Substitutions in a nanobody designed against a Uma2 family endonuclease

The target was a Uma2 family endonuclease from a Chloroflexota bacterium.

Target sequence: MNFYRIMGLMGKGSLMLHERLYTPTEFLEFVQQPENAGRWFELVQGEIVEVPPPTILHTLIGTAFARFLGNFVTTHHLGYVTADGGAYMLGPGMIYVPDAAYISYERAPHVPEKYFLAAPDLAVEIVSPNDKPHEVQKKVANYLEAGTRLVWVVYPEEKAVYVWRKADEGQMLVKKVDLNGILEGDDVLPGFQLAVRDVFPE

Starting nanobody, numbered sequentially along the chain: QVQLVETGGGLVQAGGSLRLSCATSGFFDNVILAGWYRQAPGKERELVASISRSGSPKYADSVKGRFTISRDNAKNTISLEMNSLKPDDTAVYYCNILILGWGIRSNWGQGTQVTVSS

Predicted structure:
Amino acid sequence: MNFYRIMGLMGKGSLMLHERLYTPTEFLEFVQQPENAGRWFELVQGEIVEVPPPTILHTLIGTAFARFLGNFVTTHHLGYVTADGGAYMLGPGMIYVPDAAYISYERAPHVPEKYFLAAPDLAVEIVSPNDKPHEVQKKVANYLEAGTRLVWVVYPEEKAVYVWRKADEGQMLVKKVDLNGILEGDDVLPGFQLAVRDVFPE
Amino acid sequence: QVQLVETGGGLVQAGGSLRLSCATSGFFDNVILAGWYRQAPGKERELVASISRSGSPKYADSVKGRFTISRDNAKNTISLEMNSLKPDDTAVYYCNILILGWGIRSNWGQGTQVTVSS
């Protein structure tokens, strides 16, 4: 097991990449425009990004994560777990919908009407065939900058999970956990363990 | 895909009432906001009323006190009671929902005509 440092992924973003910034309110108005209806979106640092539909395999894996996390979190009365469809405002101009997530009662004492107003403590993102690697890394960086403590990036074809954490000096740490490995909740969910093989359908 | 079907439009005299209903073909994810919009000829589509997942309504100033929005999650319908109708209420009325899934999405119905004669 080794965490690898990835320089620059937690670095300062360029304002040139976000010349027009949308607030959450403006984002929802955009989504409601007739020409945008029927398409799925997220808000990423003020930029509106279209999100492709998940595959069946992607959905099955997401459900497994939500089930295992949900059982543990509920049993220990720690907070909420969302599956697909839980939206989180990570900051001004950022609304993400992770495939599964855990948010503590400290961050969210009550179920919100629209979306959680804080970053999840743990986010699960399942890579689909349409995802570009640099967009995945940017999403991870945004979670960690917003205060998410663990991000699990799942690669279904590889049957592996990449565990991301914030490091000192704006860097990120990443560790690969393969099919024979165990995901651990660390300080975020002390005592939580999940065999990677258990989230993949046979 | 989600489909929205509006019913209840028609011709009514000023001062009259209509009830619009919007039926959804399946809730496959969380509907966090639903609403009625209207569009008169030559004008932009405008919000008339919206209702949150918990049932909290909001109204345009022009219809407050006359219109009531409601939501029936068991029947997958959103309704608009329109009382004390005025000729200025004449428009095509559209149902819209906001849905959480792998992102955030909206869907529109095809619209239903409301005509208020003086």

All structures were computed, and every effect was derived by comparing predicted interfaces rather than by measurement.

The first variant combined p.Arg53Ala and p.Ser106Phe, and its predicted affinity declined sharply from that of the starting design, the initial template. Binder Arg53 in CDR2 had only grazed target Glu113, whereas Ser106 in CDR3 had rested against target Val31 and Gln32 and hydrogen-bonded to the backbones of Val31 and Gly38. The variant could not be placed reliably, possibly because a phenyl ring was too large for this site.

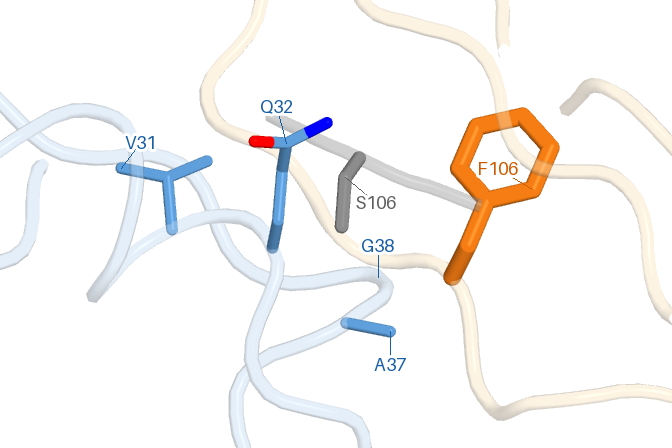
Binder p.Ser106Phe is overlaid on the template pose near target Val31, Gln32 and Gly38, with the old side chain gray, the new one orange and target residues blue. Here and below, any dashes link polar atoms that lie close in one sampled model; only those that persist from model to model count as bonds in the text.

The p.Asn30Asp, p.Leu100Ile and p.Gly103Pro variant looked like a large step backward in the prediction. In the template, CDR1 Asn30 had brushed target Gly85, CDR3 Leu100 had packed against Gly85 and Ala87, and binder Gly103 had lain near target Trp40, Phe41 and Val97. No dependable binding mode emerged. Proline or a β-branched residue may have distorted CDR3, but neither was tested alone.

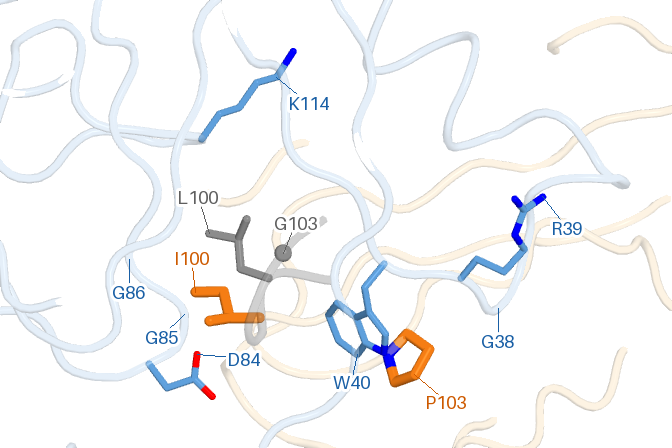
Binder p.Leu100Ile and p.Gly103Pro are overlaid on the template pose near target Trp40, Asp84 and Gly85.

The substitution set p.Phe28Gly and p.Leu98Phe was predicted to underperform the template by a wide margin. Binder Phe28 in CDR1 had made no lasting target contact, while CDR3 Leu98 had sat against target Val31 and Gln32. The variant's orientation was uncertain, leaving crowding at position 98 and a loosened CDR1 as possible causes.

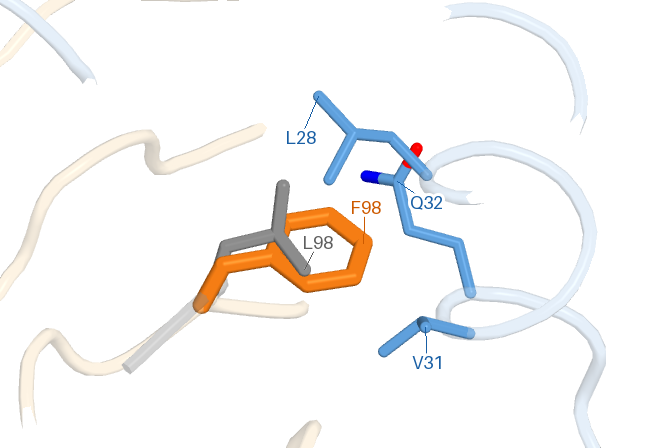
Binder p.Leu98Phe is superimposed on the template pose beside target Leu28, Val31 and Gln32.

Computed against the template, p.Asp29Ser with p.Ser56Ala was essentially flat for binding, and the pair was not retained. CDR1 position 29 lacked a stable contact with either side chain, and CDR2 position 56 stayed at the fringe of target Glu113, consistent with minor roles for both.

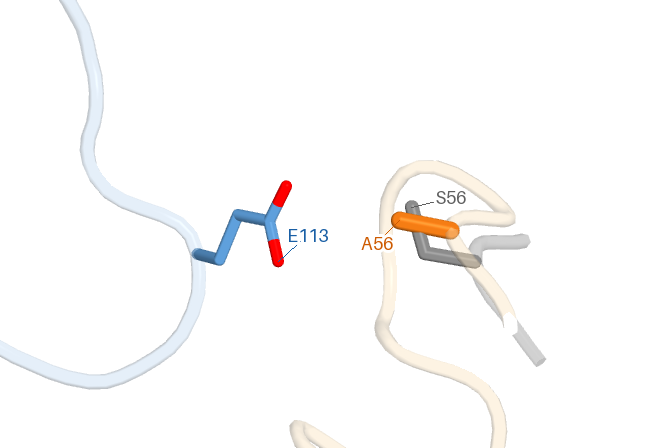
Binder p.Ser56Ala is shown beside target Glu113.

With p.Leu100Phe and p.Ser106Pro, both in CDR3, the modelled association seemed to deteriorate severely. No reliable complex was obtained. Proline lacks an amide hydrogen and restricts the main chain, so it may have disrupted the backbone pairing of binder position 106 with target Gly38. Phenylalanine may also have fitted poorly where leucine had met target Gly85 and Ala87.

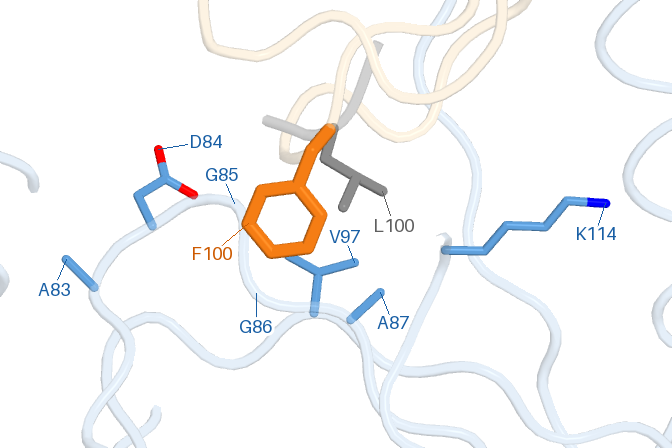
Binder p.Leu100Phe is overlaid on the template pose near target Gly85, Ala87 and Val97.

The predicted binding outcome for p.Ile99Lys and p.Ile104Phe, relative to the template, was a gain. In CDR3, Phe104 kept the isoleucine's packing against target Phe27 and Leu28 and its backbone hydrogen bond with Phe41, and additionally reached Val31, Ala87, Ile95 and Tyr115. Binder position 99 remained marginal to target Trp40. Fuller occupation of a hydrophobic pocket probably outweighed losses elsewhere: binder Leu98 no longer packed against target Gln32, and binder Trp102 lost its hydrogen bond to the target Val51 backbone. This variant became the template.

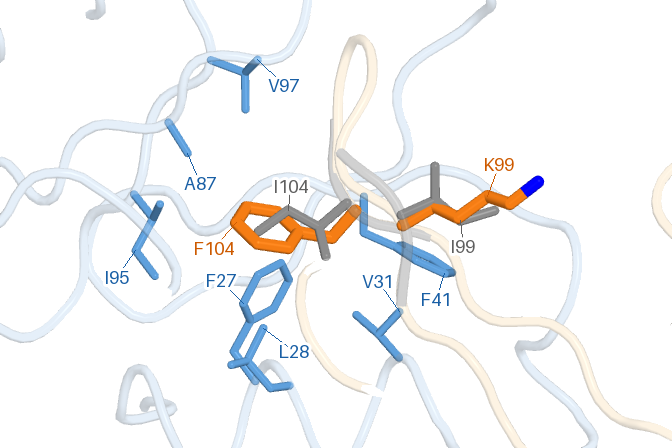
Binder p.Ile104Phe and p.Ile99Lys are shown with target Phe27, Leu28, Val31, Phe41, Ala87 and Ile95.

For p.Ile32Ser and p.Leu100Met, predicted affinity fell far below that of the template. Serine in CDR1 gave up the packing of Ile32 against target Lys114, and methionine in CDR3 retained target Gly85 but lost Ala87. Although binder Phe104 gained contact with target Val97, reduced nonpolar packing at the substituted sites plausibly dominated.

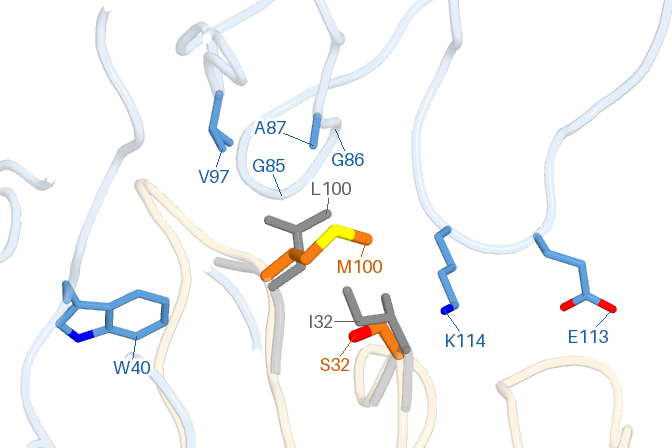
Binder p.Leu100Met and p.Ile32Ser are shown with target Gly85, Ala87 and Lys114.

The p.Leu33Ile, p.Ser54Thr and p.Phe104Ile variant looked like a step backward in modelled binding. CDR1 Ile33 settled against target Lys114, CDR2 Thr54 and Ser52 gained packing against target Glu113, and binder Ser56 hydrogen-bonded to that glutamate. Binder Leu98 also regained target Gln32. However, isoleucine at 104 gave up packing with target Val31, Ala87, Ile95 and Tyr115, suggesting that the added contacts could not replace a well-filled pocket.

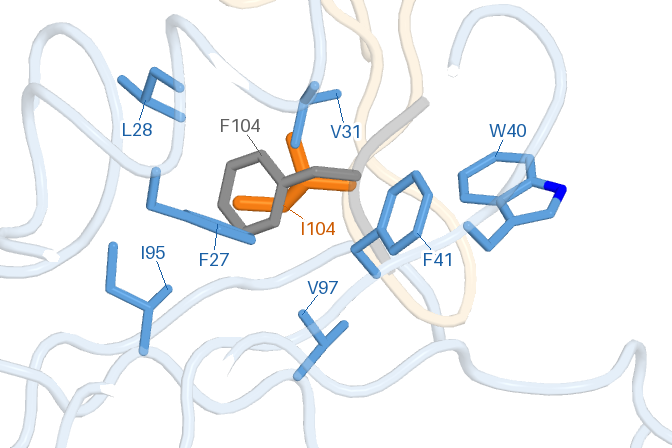
Binder p.Phe104Ile is shown among target Phe27, Leu28, Val31, Phe41 and Ile95.

The set p.Lys58Asn, p.Lys99Glu and p.Trp102Phe was predicted to outperform the template, and all three were carried forward. CDR3 Phe102 packed against target Trp40, Val51, Pro52, Pro53 and Pro54 as tryptophan had, but without the hydrogen bond to the Pro52 backbone. That bond thus appeared dispensable on a proline-rich surface suited to aromatic rings. CDR2 position 58 still had no persistent contact, and CDR3 position 99 still only skimmed target Trp40, so the contacts did not explain the gain.

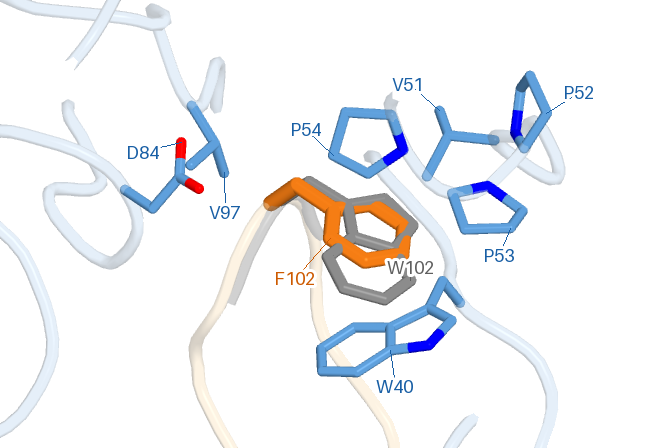
Binder p.Trp102Phe is shown against target Trp40, Val51 and Pro52 to Pro54.

Computed against the new template, p.Ile32Arg with p.Phe102Ile was negative for binding. Binder Arg32 exchanged packing against target Lys114 for glancing contact with Gly85, Glu113 and Lys114, and binder Ile102 lost its packing with target Pro52. The backbone of binder Ser54 also lost its hydrogen bond to target Glu113. Either a positive charge beside lysine or removal of the flat ring could have contributed.

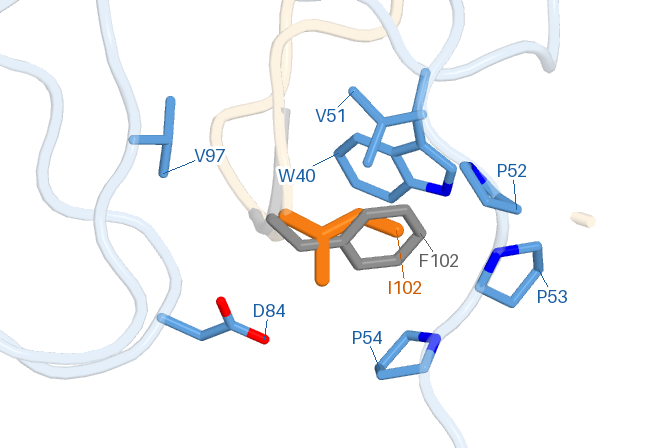
Binder p.Phe102Ile is shown with target Trp40, Val51 and Pro52 to Pro54.

With p.Phe102His and p.Gly103Tyr, the predicted association seemed to deteriorate greatly. Binder His102 hydrogen-bonded to target Asp84 and the Pro52 backbone, but traded packing against Val51 and Pro52 for Asp84. Binder Tyr103 pressed against target Trp40, Phe41, Glu42, Val51 and Val97, where glycine had made little contact. Elsewhere, binder Leu98 regained target Gln32, and the binder Ser54 backbone lost its bond to target Glu113. The added contacts did not account for the result, which may have reflected burial of a polar ring or strain from replacing glycine.

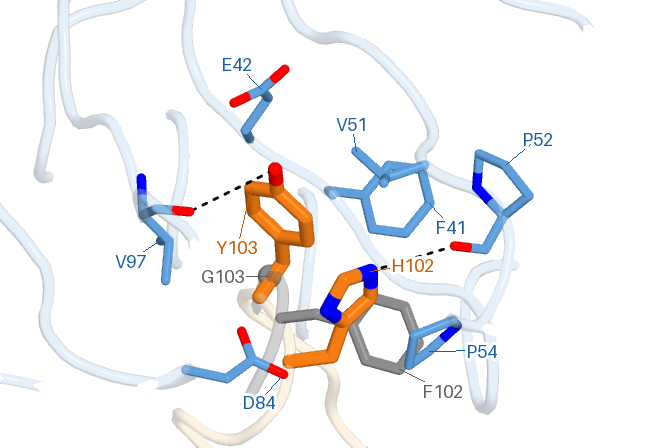
Binder p.Phe102His and p.Gly103Tyr are shown with target Phe41, Glu42, Val51, Pro52 and Asp84.

The computed binding outcome for p.Leu100Phe and p.Arg105Asp, compared with the template, was a large loss. CDR3 Arg105 had lain along target Gly38, Arg39 and Trp40. As with the earlier variant carrying Phe100, no trustworthy arrangement was found. This recurrence suggested limited room beside target Gly85 and Ala87, although the aspartate could not be excluded as a cause.

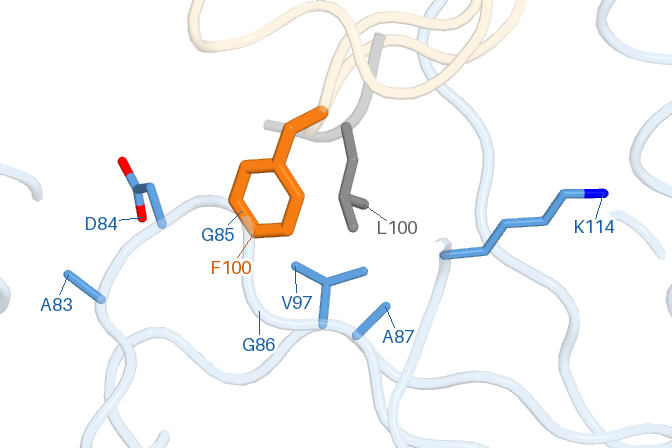
Binder p.Leu100Phe is superimposed on the template pose beside target Ala83 to Ala87, Val97 and Lys114.

For p.Ser56Thr and p.Arg105Ser, predicted affinity improved over the template, and both were retained. Binder Ser105 gave up the arginine's packing against target Gly38 and Arg39, kept Trp40, and formed a hydrogen bond to the Arg39 backbone. Binder Thr56 remained peripheral to target Glu113. The new bond and removal of a positive charge beside target Arg39 were plausible explanations, although the substitutions were not separated.

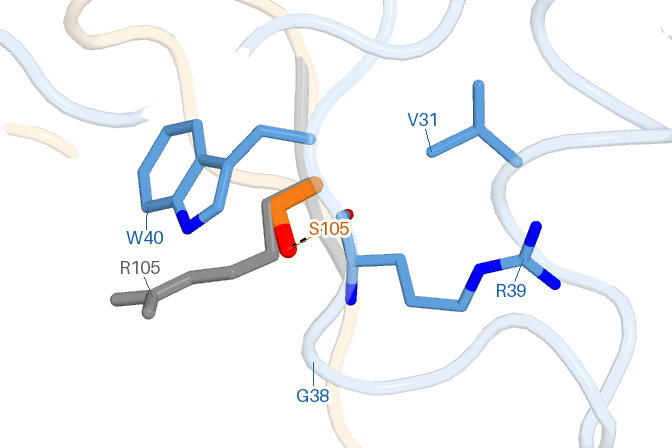
Binder p.Arg105Ser is shown beside target Gly38, Arg39 and Trp40.

The p.Ile32Thr and p.Ser54Thr variant looked like a major step backward in the prediction. Binder Thr32 only grazed target Glu113 and Lys114, and binder Thr54 kept its side-chain hydrogen bond to Glu113 but lost the one from its backbone. Serine, arginine and threonine at position 32 had each appeared in poorer variants, consistent with a need for a nonpolar group against the aliphatic stem of target Lys114.

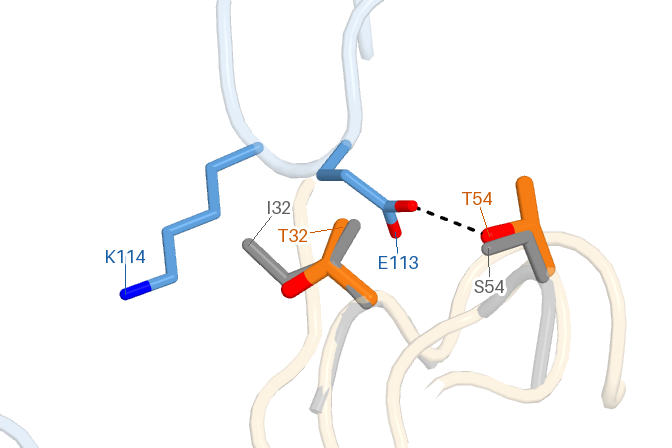
Binder p.Ile32Thr and p.Ser54Thr are shown with target Glu113 and Lys114.

The set p.Gly101Ala and p.Ser106Gly was predicted to underperform the template substantially. These CDR3 residues had formed backbone hydrogen bonds with target Gly85 and Gly38, respectively, and the variant had no well-defined placement. An added methyl group at 101 may have hindered close approach, while glycine at 106 removed the hydroxyl that had bonded to the target Val31 backbone.

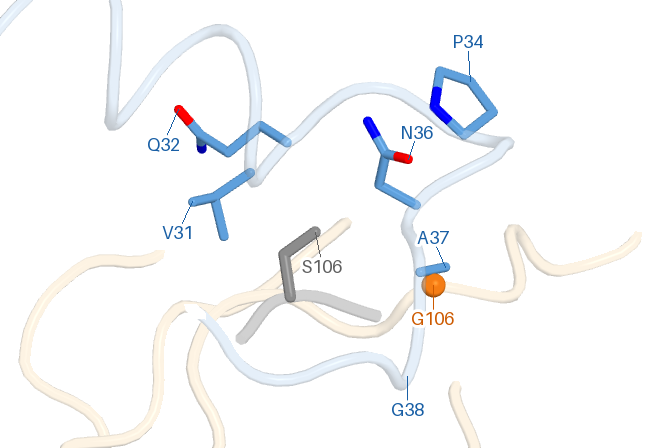
Binder p.Ser106Gly is overlaid on the template pose near target Val31, Gln32 and Gly38.

The best design carried p.Ser56Thr, p.Lys58Asn, p.Ile99Glu, p.Trp102Phe, p.Ile104Phe and p.Arg105Ser. It was predicted to bind far better than the starting nanobody, with a confidently modelled interface.

Final sequence: QVQLVETGGGLVQAGGSLRLSCATSGFFDNVILAGWYRQAPGKERELVASISRSGTPNYADSVKGRFTISRDNAKNTISLEMNSLKPDDTAVYYCNILELGFGFSSNWGQGTQVTVSS

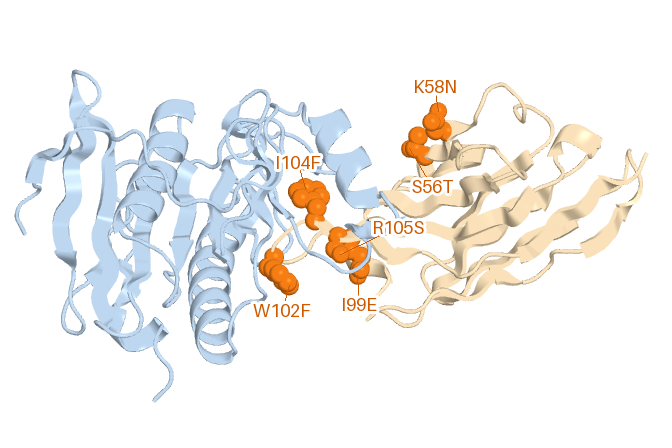
The final complex is shown with the target pale blue, the binder pale orange and side chains that differ from the start as orange spheres.

Overall, the predictions favored an interface carried by CDR3, although every variant combined substitutions and single-position preferences remained inferences. The favored binder had phenylalanine at 104 in the hydrophobic pocket around target Phe27, Leu28, Val31 and Ile95, phenylalanine at 102 against target Trp40 and Val51 to Pro54, and small hydroxyl-bearing serines at 105 and 106 for bonding to the target backbone. It kept leucines at 98 and 100, glycines at 101 and 103, and nonpolar Ile32 against target Lys114. Binder Ser52 and Ser54 hydrogen-bonded to target Glu113, while binder Tyr37, Asn96 and Trp108, which were never varied, bonded to target Gln32. The predictions disfavored variants with aromatic bulk at binder positions 98, 100, 103 or 106, polar residues at 32, isoleucine or histidine at 102, or replacements of Leu100, Ser106 or the CDR3 glycines, even where new contacts formed.